# Side-chain changes in a minibinder for a Ralstonia winged helix-turn-helix protein

An isoleucine on one helix of the target is touched by four side chains of the starting design, a helical minibinder of 70 residues. The target is a winged helix-turn-helix domain-containing protein from Ralstonia, possibly represented here by a single domain. All structures and binding effects come from computation, not measurement.

Target sequence: MKTYNADGLRAYHKARREAAVKAMLDLLEASGEAGVTQAEISSITGASKRTVHRRLDELRDLGKVHIWTWRRVFKALVPVYRVGDGPDADRSVRKVADAEKEDAEAAARAEMRRRHEAWESKWRPHRDAAAAWITV

Starting binder sequence: NPESAAEAIIRFMRRIARNVRSPEFRRDLAEAEEARRQIEAEAKSPDEANRQMLRIFLPLYRLMKARAAQ

Predicted complex (target, then binder):
């Protein structure tokens, strides 16, 4: 009883921690120029804000991420992180985030459209006669 | 198996679309689900699929969440 519960619980917590770390790194990478906040990482990964903060501090110390800008959320300033080695922005730095949101939405819709068009060209019903170019 | 970041985001987008009865959100979700299926069918690995999905879904999720708060 005790050994089974302890081993299973340890393996479960390790797997969840590893998945949360992986998801955090994937979010940092995918966020690109828009960056990502602690709250966004915490919400998506399920890790506590304290845990996310600690892990971001570790990555900053290693030069893997940096504070790109600060954003006002209600009455607080929150750091926005990007992948890469760079100087942490001072709390007075305010880079434009709203324009990046609009551009990112347009890019996301364009990418979905490109994938749909590529899929259609591959699977069109009349393409059997043209299938020779598919095998290239 | 543990949930990927892309899987978490699409789950949250489904919740927003269900809770906010917006034709635009339903259309955006449907297009995202189609893109997910195509990416998963074509990607060389689960990690590549997840990265490609995140680049599309993260900006849309941020927009849906912001509009839902209005």
């Amino acid at each position: 009883m005790k050994t089974y519960n302890a081993d299973g619980l340890r393996a479960y917590h390790k797997a969840r921690r590893e998945a949360a770390v992986k998801a955090m790194l994937d979010l940092l990478e995918a966020s690109g120029e828009a960056g990502v906040t602690q709250a966004e990482i915490s919400s998506i990964t399920g890790a506590s804000k304290r845990t996310v903060h600690r892990r971001l501090d570790e990555l900053r110390d290693l030069g893997k991420v940096h504070i790109w800008t600060w954003r006002r959320v209600f009455k607080a300033l929150v750091p926005v992180y990007r992948v890469g080695d760079g100087p942490d922005a001072d709390r007075s730095v305010r880079k434009v985030a709203d324009a990046e949101k609009e551009d990112a939405e347009a890019a996301a819709r364009a990418e979905m459209r490109r994938r749909h068009e590529a899929w259609e060209s591959k699977w069109r019903p009349h393409r059997d006669a043209a299938a020779a170019w598919i095998t290239v | 198996n543990p949930e990927s970041a892309a899987e978490a985001i699409i789950r949250f987008m489904r919740r927003i679309a269900r809770n906010v009865r917006s034709p635009e959100f339903r259309r955006d979700l449907a297009e995202a689900e189609e893109a997910r299926r195509q990416i998963e069918a074509e990607a060389k690995s689960p990690d590549e699929a997840n990265r490609q999905m995140l680049r599309i879904f993260l900006p849309l999720y941020r927009l849906m969440k912001a509009r839902a708060a209005q």

That isoleucine is target Ile44. Each mutant is built from and compared with the parent sequence, the best design so far. Residues belong to the binder unless assigned to the target.

## Mutant 1

The model suggests that p.Asp28Glu with p.Glu31Asp leaves the interface about as strong as before. Both helix 2 positions stay acidic: Glu28 keeps the salt bridge to target Arg109, and Asp31 still lies against target Met112. The parent sequence is retained.

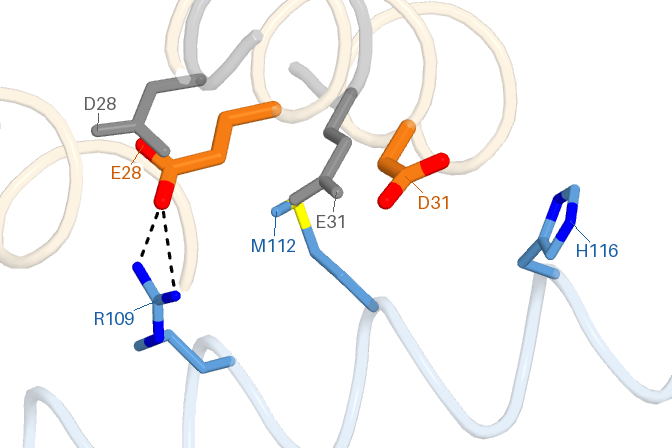
Mutations p.Asp28Glu and p.Glu31Asp near target Arg109, Met112 and His116, with old side chains gray, new ones orange and target residues blue. The close-ups each come from a single predicted structure, whose polar contacts are dashed; the text follows the consensus of the predictions, so the two can differ.

## Mutant 2

Following p.Ala35Trp, p.Gln52Glu, p.Arg62Ile and p.Leu63Asn, predicted binding is greatly reduced. No reliable pose emerges. In the parent sequence, Arg62 on helix 3 pairs with target Glu40 and hydrogen-bonds to the backbone of target Gly35. Isoleucine can do neither, although the other mutations may also contribute.

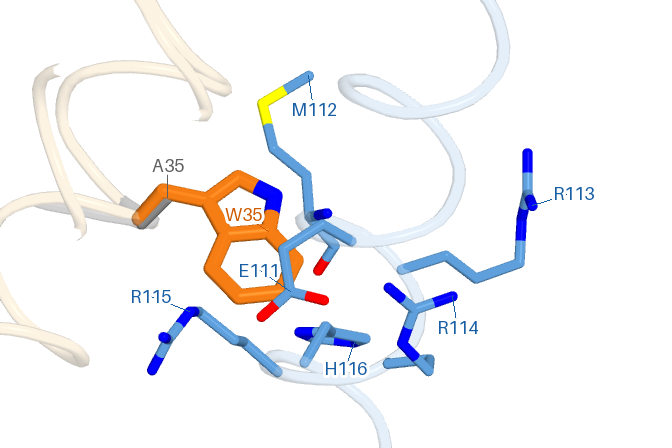
Mutation p.Ala35Trp, overlaid on the parent pose, beside target Met112, Arg115 and His116.

## Mutant 3

Relative to the parent sequence, the mutant with p.Glu31Met, p.Ala32Lys, p.Asn50Gln and p.Leu54Phe is predicted to bind far worse. Placement of the binder becomes uncertain. On helix 3, Asn50 originally hydrogen-bonds to target Asp26, while Leu54 rests on target Asp26 and Ala30. Larger replacements may fit this helical surface poorly.

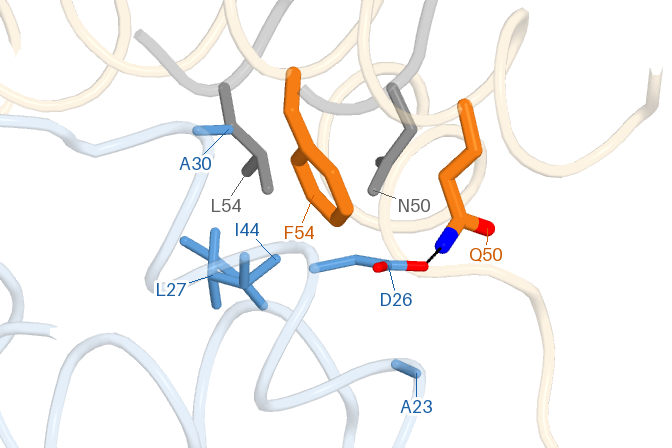
Mutations p.Leu54Phe and p.Asn50Gln near target Asp26, Leu27 and Ala30.

## Mutant 4

Predicted binding strength with p.Phe12Tyr and p.Asn50Ala is far below that of the parent sequence. Phe12, on helix 1, covers target Ser43 and Ile44, whereas Tyr12 makes no lasting contact, perhaps because its hydroxyl suits the site poorly. Ala50 cannot hydrogen-bond to target Asp26, and contacts with target Arg115 and Glu105 also lapse.

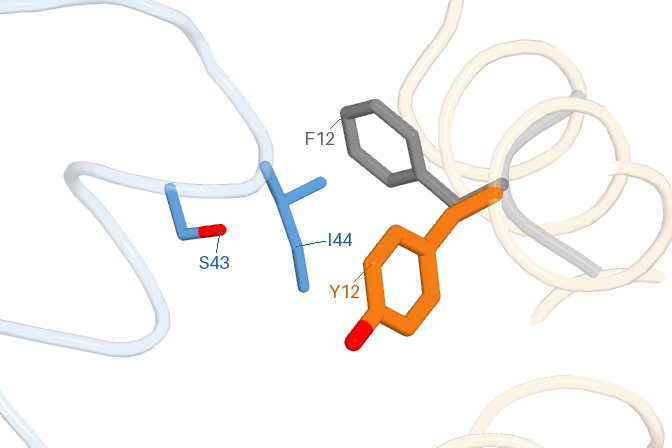
Mutation p.Phe12Tyr beside target Ser43 and Ile44.

## Mutant 5

The computed outcome of p.Ala8Phe, p.Phe12Arg, p.Glu31Ser and p.Asn50Arg is a large loss of engagement. Phe8 reaches target Ser43 as well as Ile44, and Ser31 still meets target Met112. However, Arg12 only grazes target Ser43, and Arg50 finds no stable partner. A charged side chain is plausibly a poor cover for the nonpolar target Ile44.

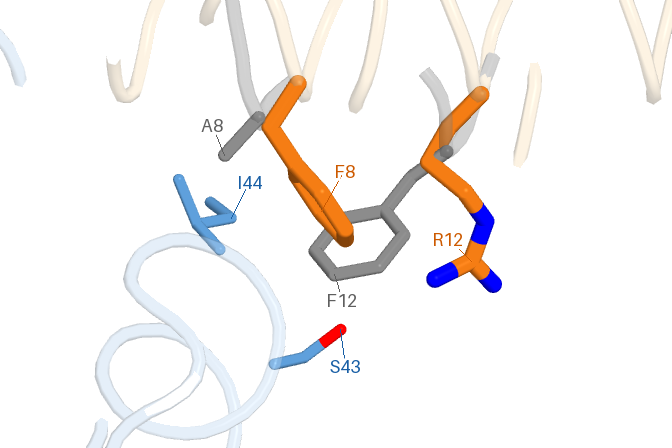
Mutations p.Ala8Phe and p.Phe12Arg beside target Ser43 and Ile44.

## Mutant 6

The complex bearing p.Ala5Glu, p.Asp28Glu, p.Gln38Arg and p.Ile39Val is predicted to be much looser, and its geometry is unresolved. Ala5 originally sits against target Ala23 and Leu27, an unpromising place for a carboxylate. Gln38 and Ile39 lie against target Arg115, which might repel Arg38.

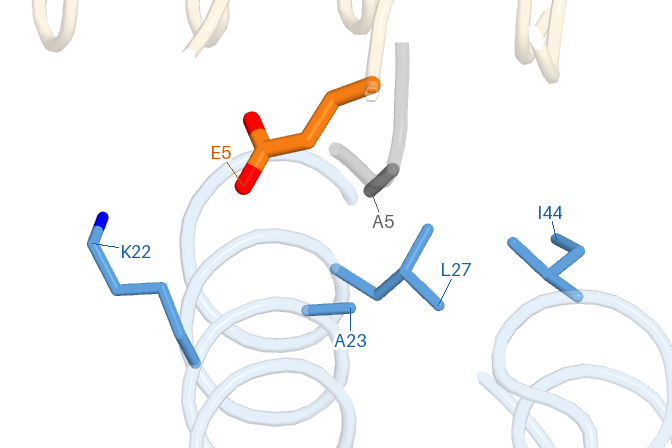
Mutation p.Ala5Glu, overlaid on the parent pose, near target Ala23 and Leu27.

## Mutant 7

The model indicates that p.Gln52Tyr with p.Leu58Val greatly weakens the interface. Neither new side chain can be placed with confidence. Gln52 originally hydrogen-bonds to target Arg115, and Leu58 contacts target Leu27 and Ser31. The shorter, β-branched valine may leave that space underfilled.

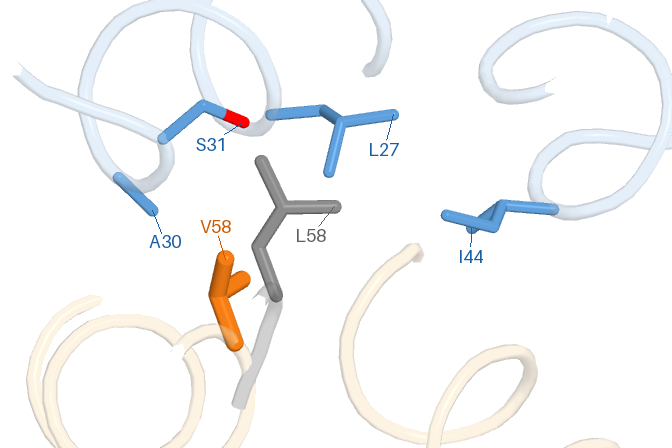
Mutation p.Leu58Val near target Leu27, Ala30 and Ser31.

## Mutant 8

Following p.Ile9Thr, p.Asp28Tyr, p.Glu34Asp and p.Ala35Ile, predicted binding is reduced. Helix 2 gains contacts: Asp34 hydrogen-bonds to target His116, and Ile35 meets target Met112, Arg115 and His116. Tyr28 touches target Arg109 but forfeits the salt bridge, while Thr9 nearly loses hold of target Ile44. The added contacts apparently fail to offset the losses.

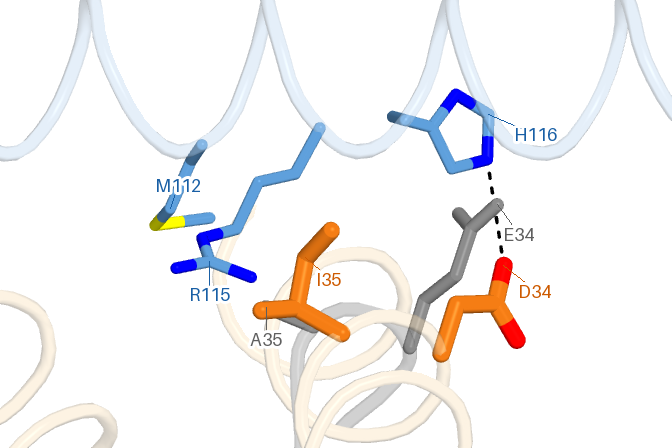
Mutations p.Ala35Ile and p.Glu34Asp beside target Met112, Arg115 and His116.

## Mutant 9

Compared with the parent sequence, the mutant combining p.Pro2Asn, p.Asp28Glu, p.Glu31Ser and p.Leu54Arg is expected to bind far worse. No dependable complex is obtained. The mutations replace the proline touching target Ala19 and put a long, charged residue where Leu54 meets target Ala30, which may disrupt close helix packing.

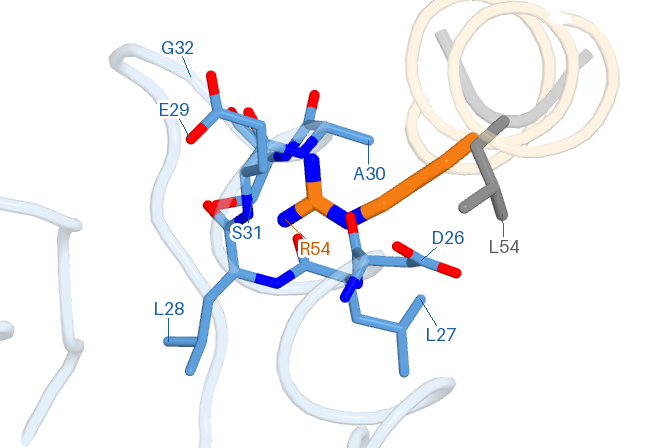
Mutation p.Leu54Arg, overlaid on the parent pose, near target Asp26, Leu27 and Ala30.

## Mutant 10

With p.Glu3Gln and p.Tyr61His, modelled binding strength seems far lower than for the parent sequence. The pose is uncertain. Glu3 has no persistent target contact, whereas Tyr61 leans on target Ile44 from helix 3. The smaller, more polar histidine is therefore the likelier cause.

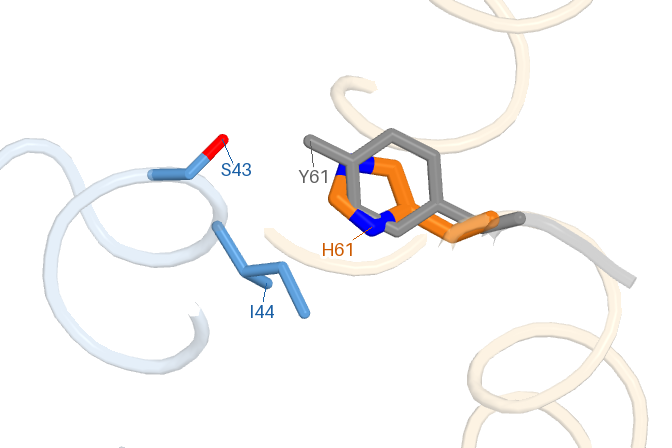
Mutation p.Tyr61His beside target Ser43 and Ile44.

## Mutant 11

For p.Ala5Ile with p.Leu54Phe, the predicted outcome is a large loss. The binder has no well-defined position. Both sites remain hydrophobic but grow bulkier where they face target Ala23, Leu27 and Ala30, suggesting that shape matters here as well as polarity.

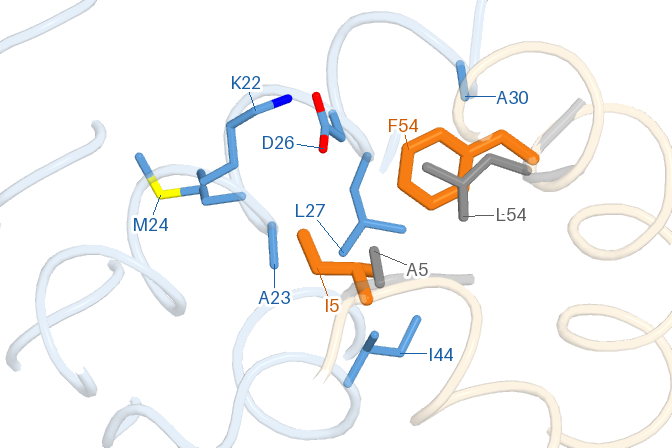
Mutations p.Leu54Phe and p.Ala5Ile, overlaid on the parent pose, near target Ala23, Asp26, Leu27 and Ala30.

## Mutant 12

The modelled complex carrying p.Gln52Glu and p.Leu60Phe is likely much looser than that of the parent sequence. Its arrangement is unreliable. Leu60 originally fits against target Ala108 and Met112, where a ring might be too large. Glu52 could in principle pair with target Arg115, but nothing supports such a bridge.

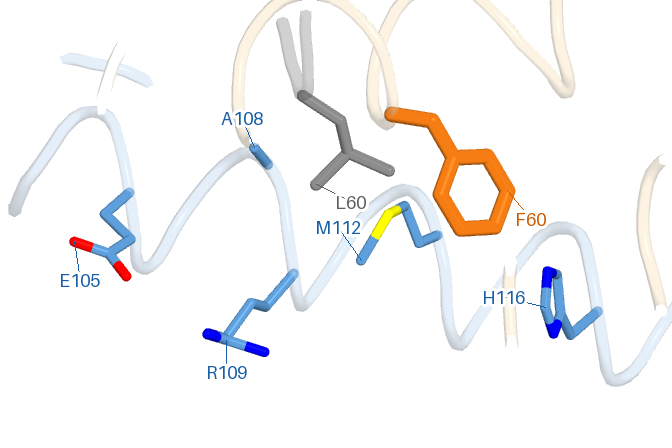
Mutation p.Leu60Phe near target Ala108 and Met112.

## Mutant 13

According to the model, p.Asp28Glu, p.Glu42Ser, p.Asp47Glu and p.Gln52Glu greatly weaken the interface. No trustworthy pose results. Glu28 is tolerated in mutant 1, so suspicion falls elsewhere. Lengthening Asp47 might disturb its salt bridge with target Lys22, and Glu52 accompanies a large predicted loss wherever it appears, though never alone.

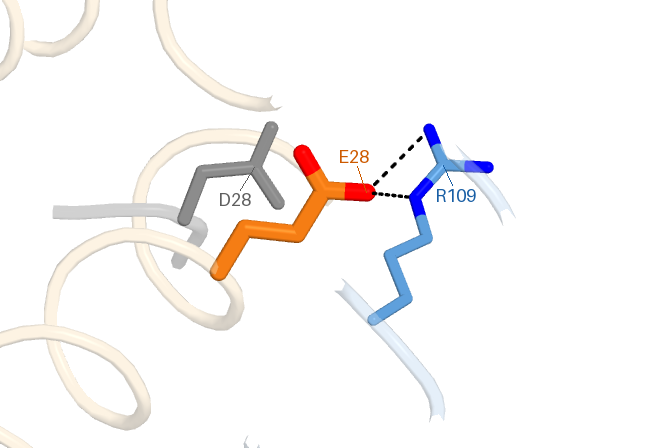
Mutation p.Asp28Glu beside target Arg109.

## Mutant 14

Following p.Ser4Thr and p.Gln52Arg, predicted binding is enhanced. Residue 4 stays without a regular contact, and Arg52 gives up the hydrogen bond to target Arg115. The binder shifts, releasing Asp28, Glu31 and Ile39 from target Arg109, Met112 and Arg115, respectively. These contacts evidently are dispensable, but their loss does not explain the gain. Both mutations enter the parent sequence.

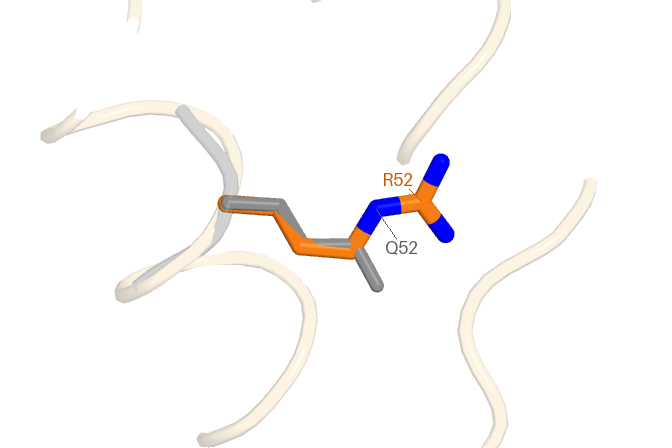
Mutation p.Gln52Arg, with the old binder overlaid on the new pose and no target residue near enough to draw.

## Mutant 15

Relative to the updated parent sequence, the mutant with p.Ala5Pro, p.Ile10Leu, p.Phe12Leu and p.Ala17Gly is predicted to bind better. Pro5 keeps target Ala23 but leaves Leu27, and Leu12 keeps target Ile44 but leaves Ser43. Positions 10 and 17 remain without steady contacts. As the pose shifts again, Pro2 leaves target Ala19, Arg51 nears the like-charged target Lys22, and Arg62 gains a hydrogen bond to target Ser31. Reshaping helix 1 may seat helix 3 better, but no single mutation can be credited. All four are carried forward.

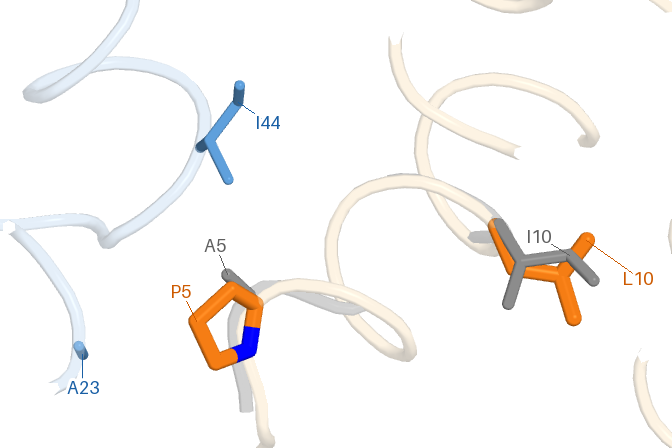
Mutations p.Ala5Pro and p.Ile10Leu, with the old binder overlaid on the new pose, near target Ala23 and Ile44.

## Mutant 16

Computed binding strength with p.Arg51Thr and p.Arg62Ala is far lower than for the parent sequence. Thr51 removes the like-charge pairing with target Lys22, but Ala62 surrenders hydrogen bonds to target Ser31 and Gly35 and the salt bridge to target Glu40. The binder moves, and Lys65 takes over that bridge, apparently an inadequate substitute for the arginine network. The parent sequence stands.

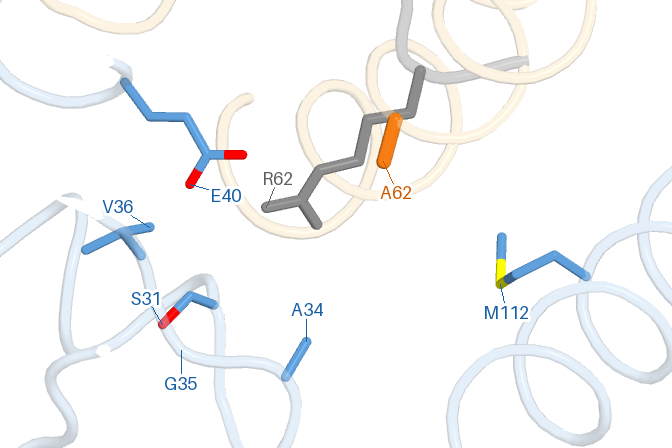
Mutation p.Arg62Ala near target Ser31, Gly35 and Glu40.

## Final design and preferences of the target

Mutant 15 is the best design overall, combining p.Ser4Thr, p.Ala5Pro, p.Ile10Leu, p.Phe12Leu, p.Ala17Gly and p.Gln52Arg. It is predicted to bind far better than the starting design, with a confidently modelled interface.

Final binder sequence: NPETPAEAILRLMRRIGRNVRSPEFRRDLAEAEEARRQIEAEAKSPDEANRRMLRIFLPLYRLMKARAAQ

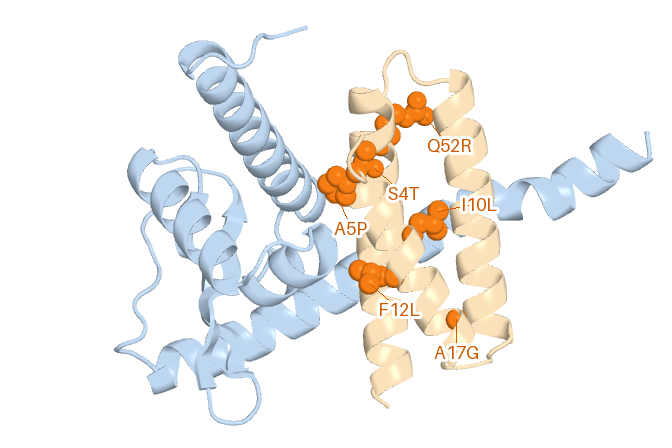
The final complex, with the target pale blue, the binder pale orange and side chains that differ from the start as orange spheres.

The predictions favor an interface carried by binder helices 1 and 3. Target Ile44 is best covered by largely nonpolar side chains, here Ala8, Ile9, Leu12 and Tyr61. A compact residue at position 5 suits target Ala23, and leucines at 54 and 58 suit the surface around target Leu27 and Ala30. Arg55 and Pro59 add packing on target Ala30 and Met112. The favored polar anchors are Arg62, joining target Ser31, Gly35 and Glu40, and Asp47, paired with target Lys22.

The predictions disfavor bulk or charge at positions 5 and 54, polar replacements at 9, 12 and 61, shortening Leu58 and removing Arg62. Every replacement of Asn50 also accompanies a predicted loss, although its hydrogen bond is absent from the final interface. Extra helix 2 contacts around target Arg109 to His116 appear unnecessary. Because mutations are always tested in combination, each positional preference remains an inference.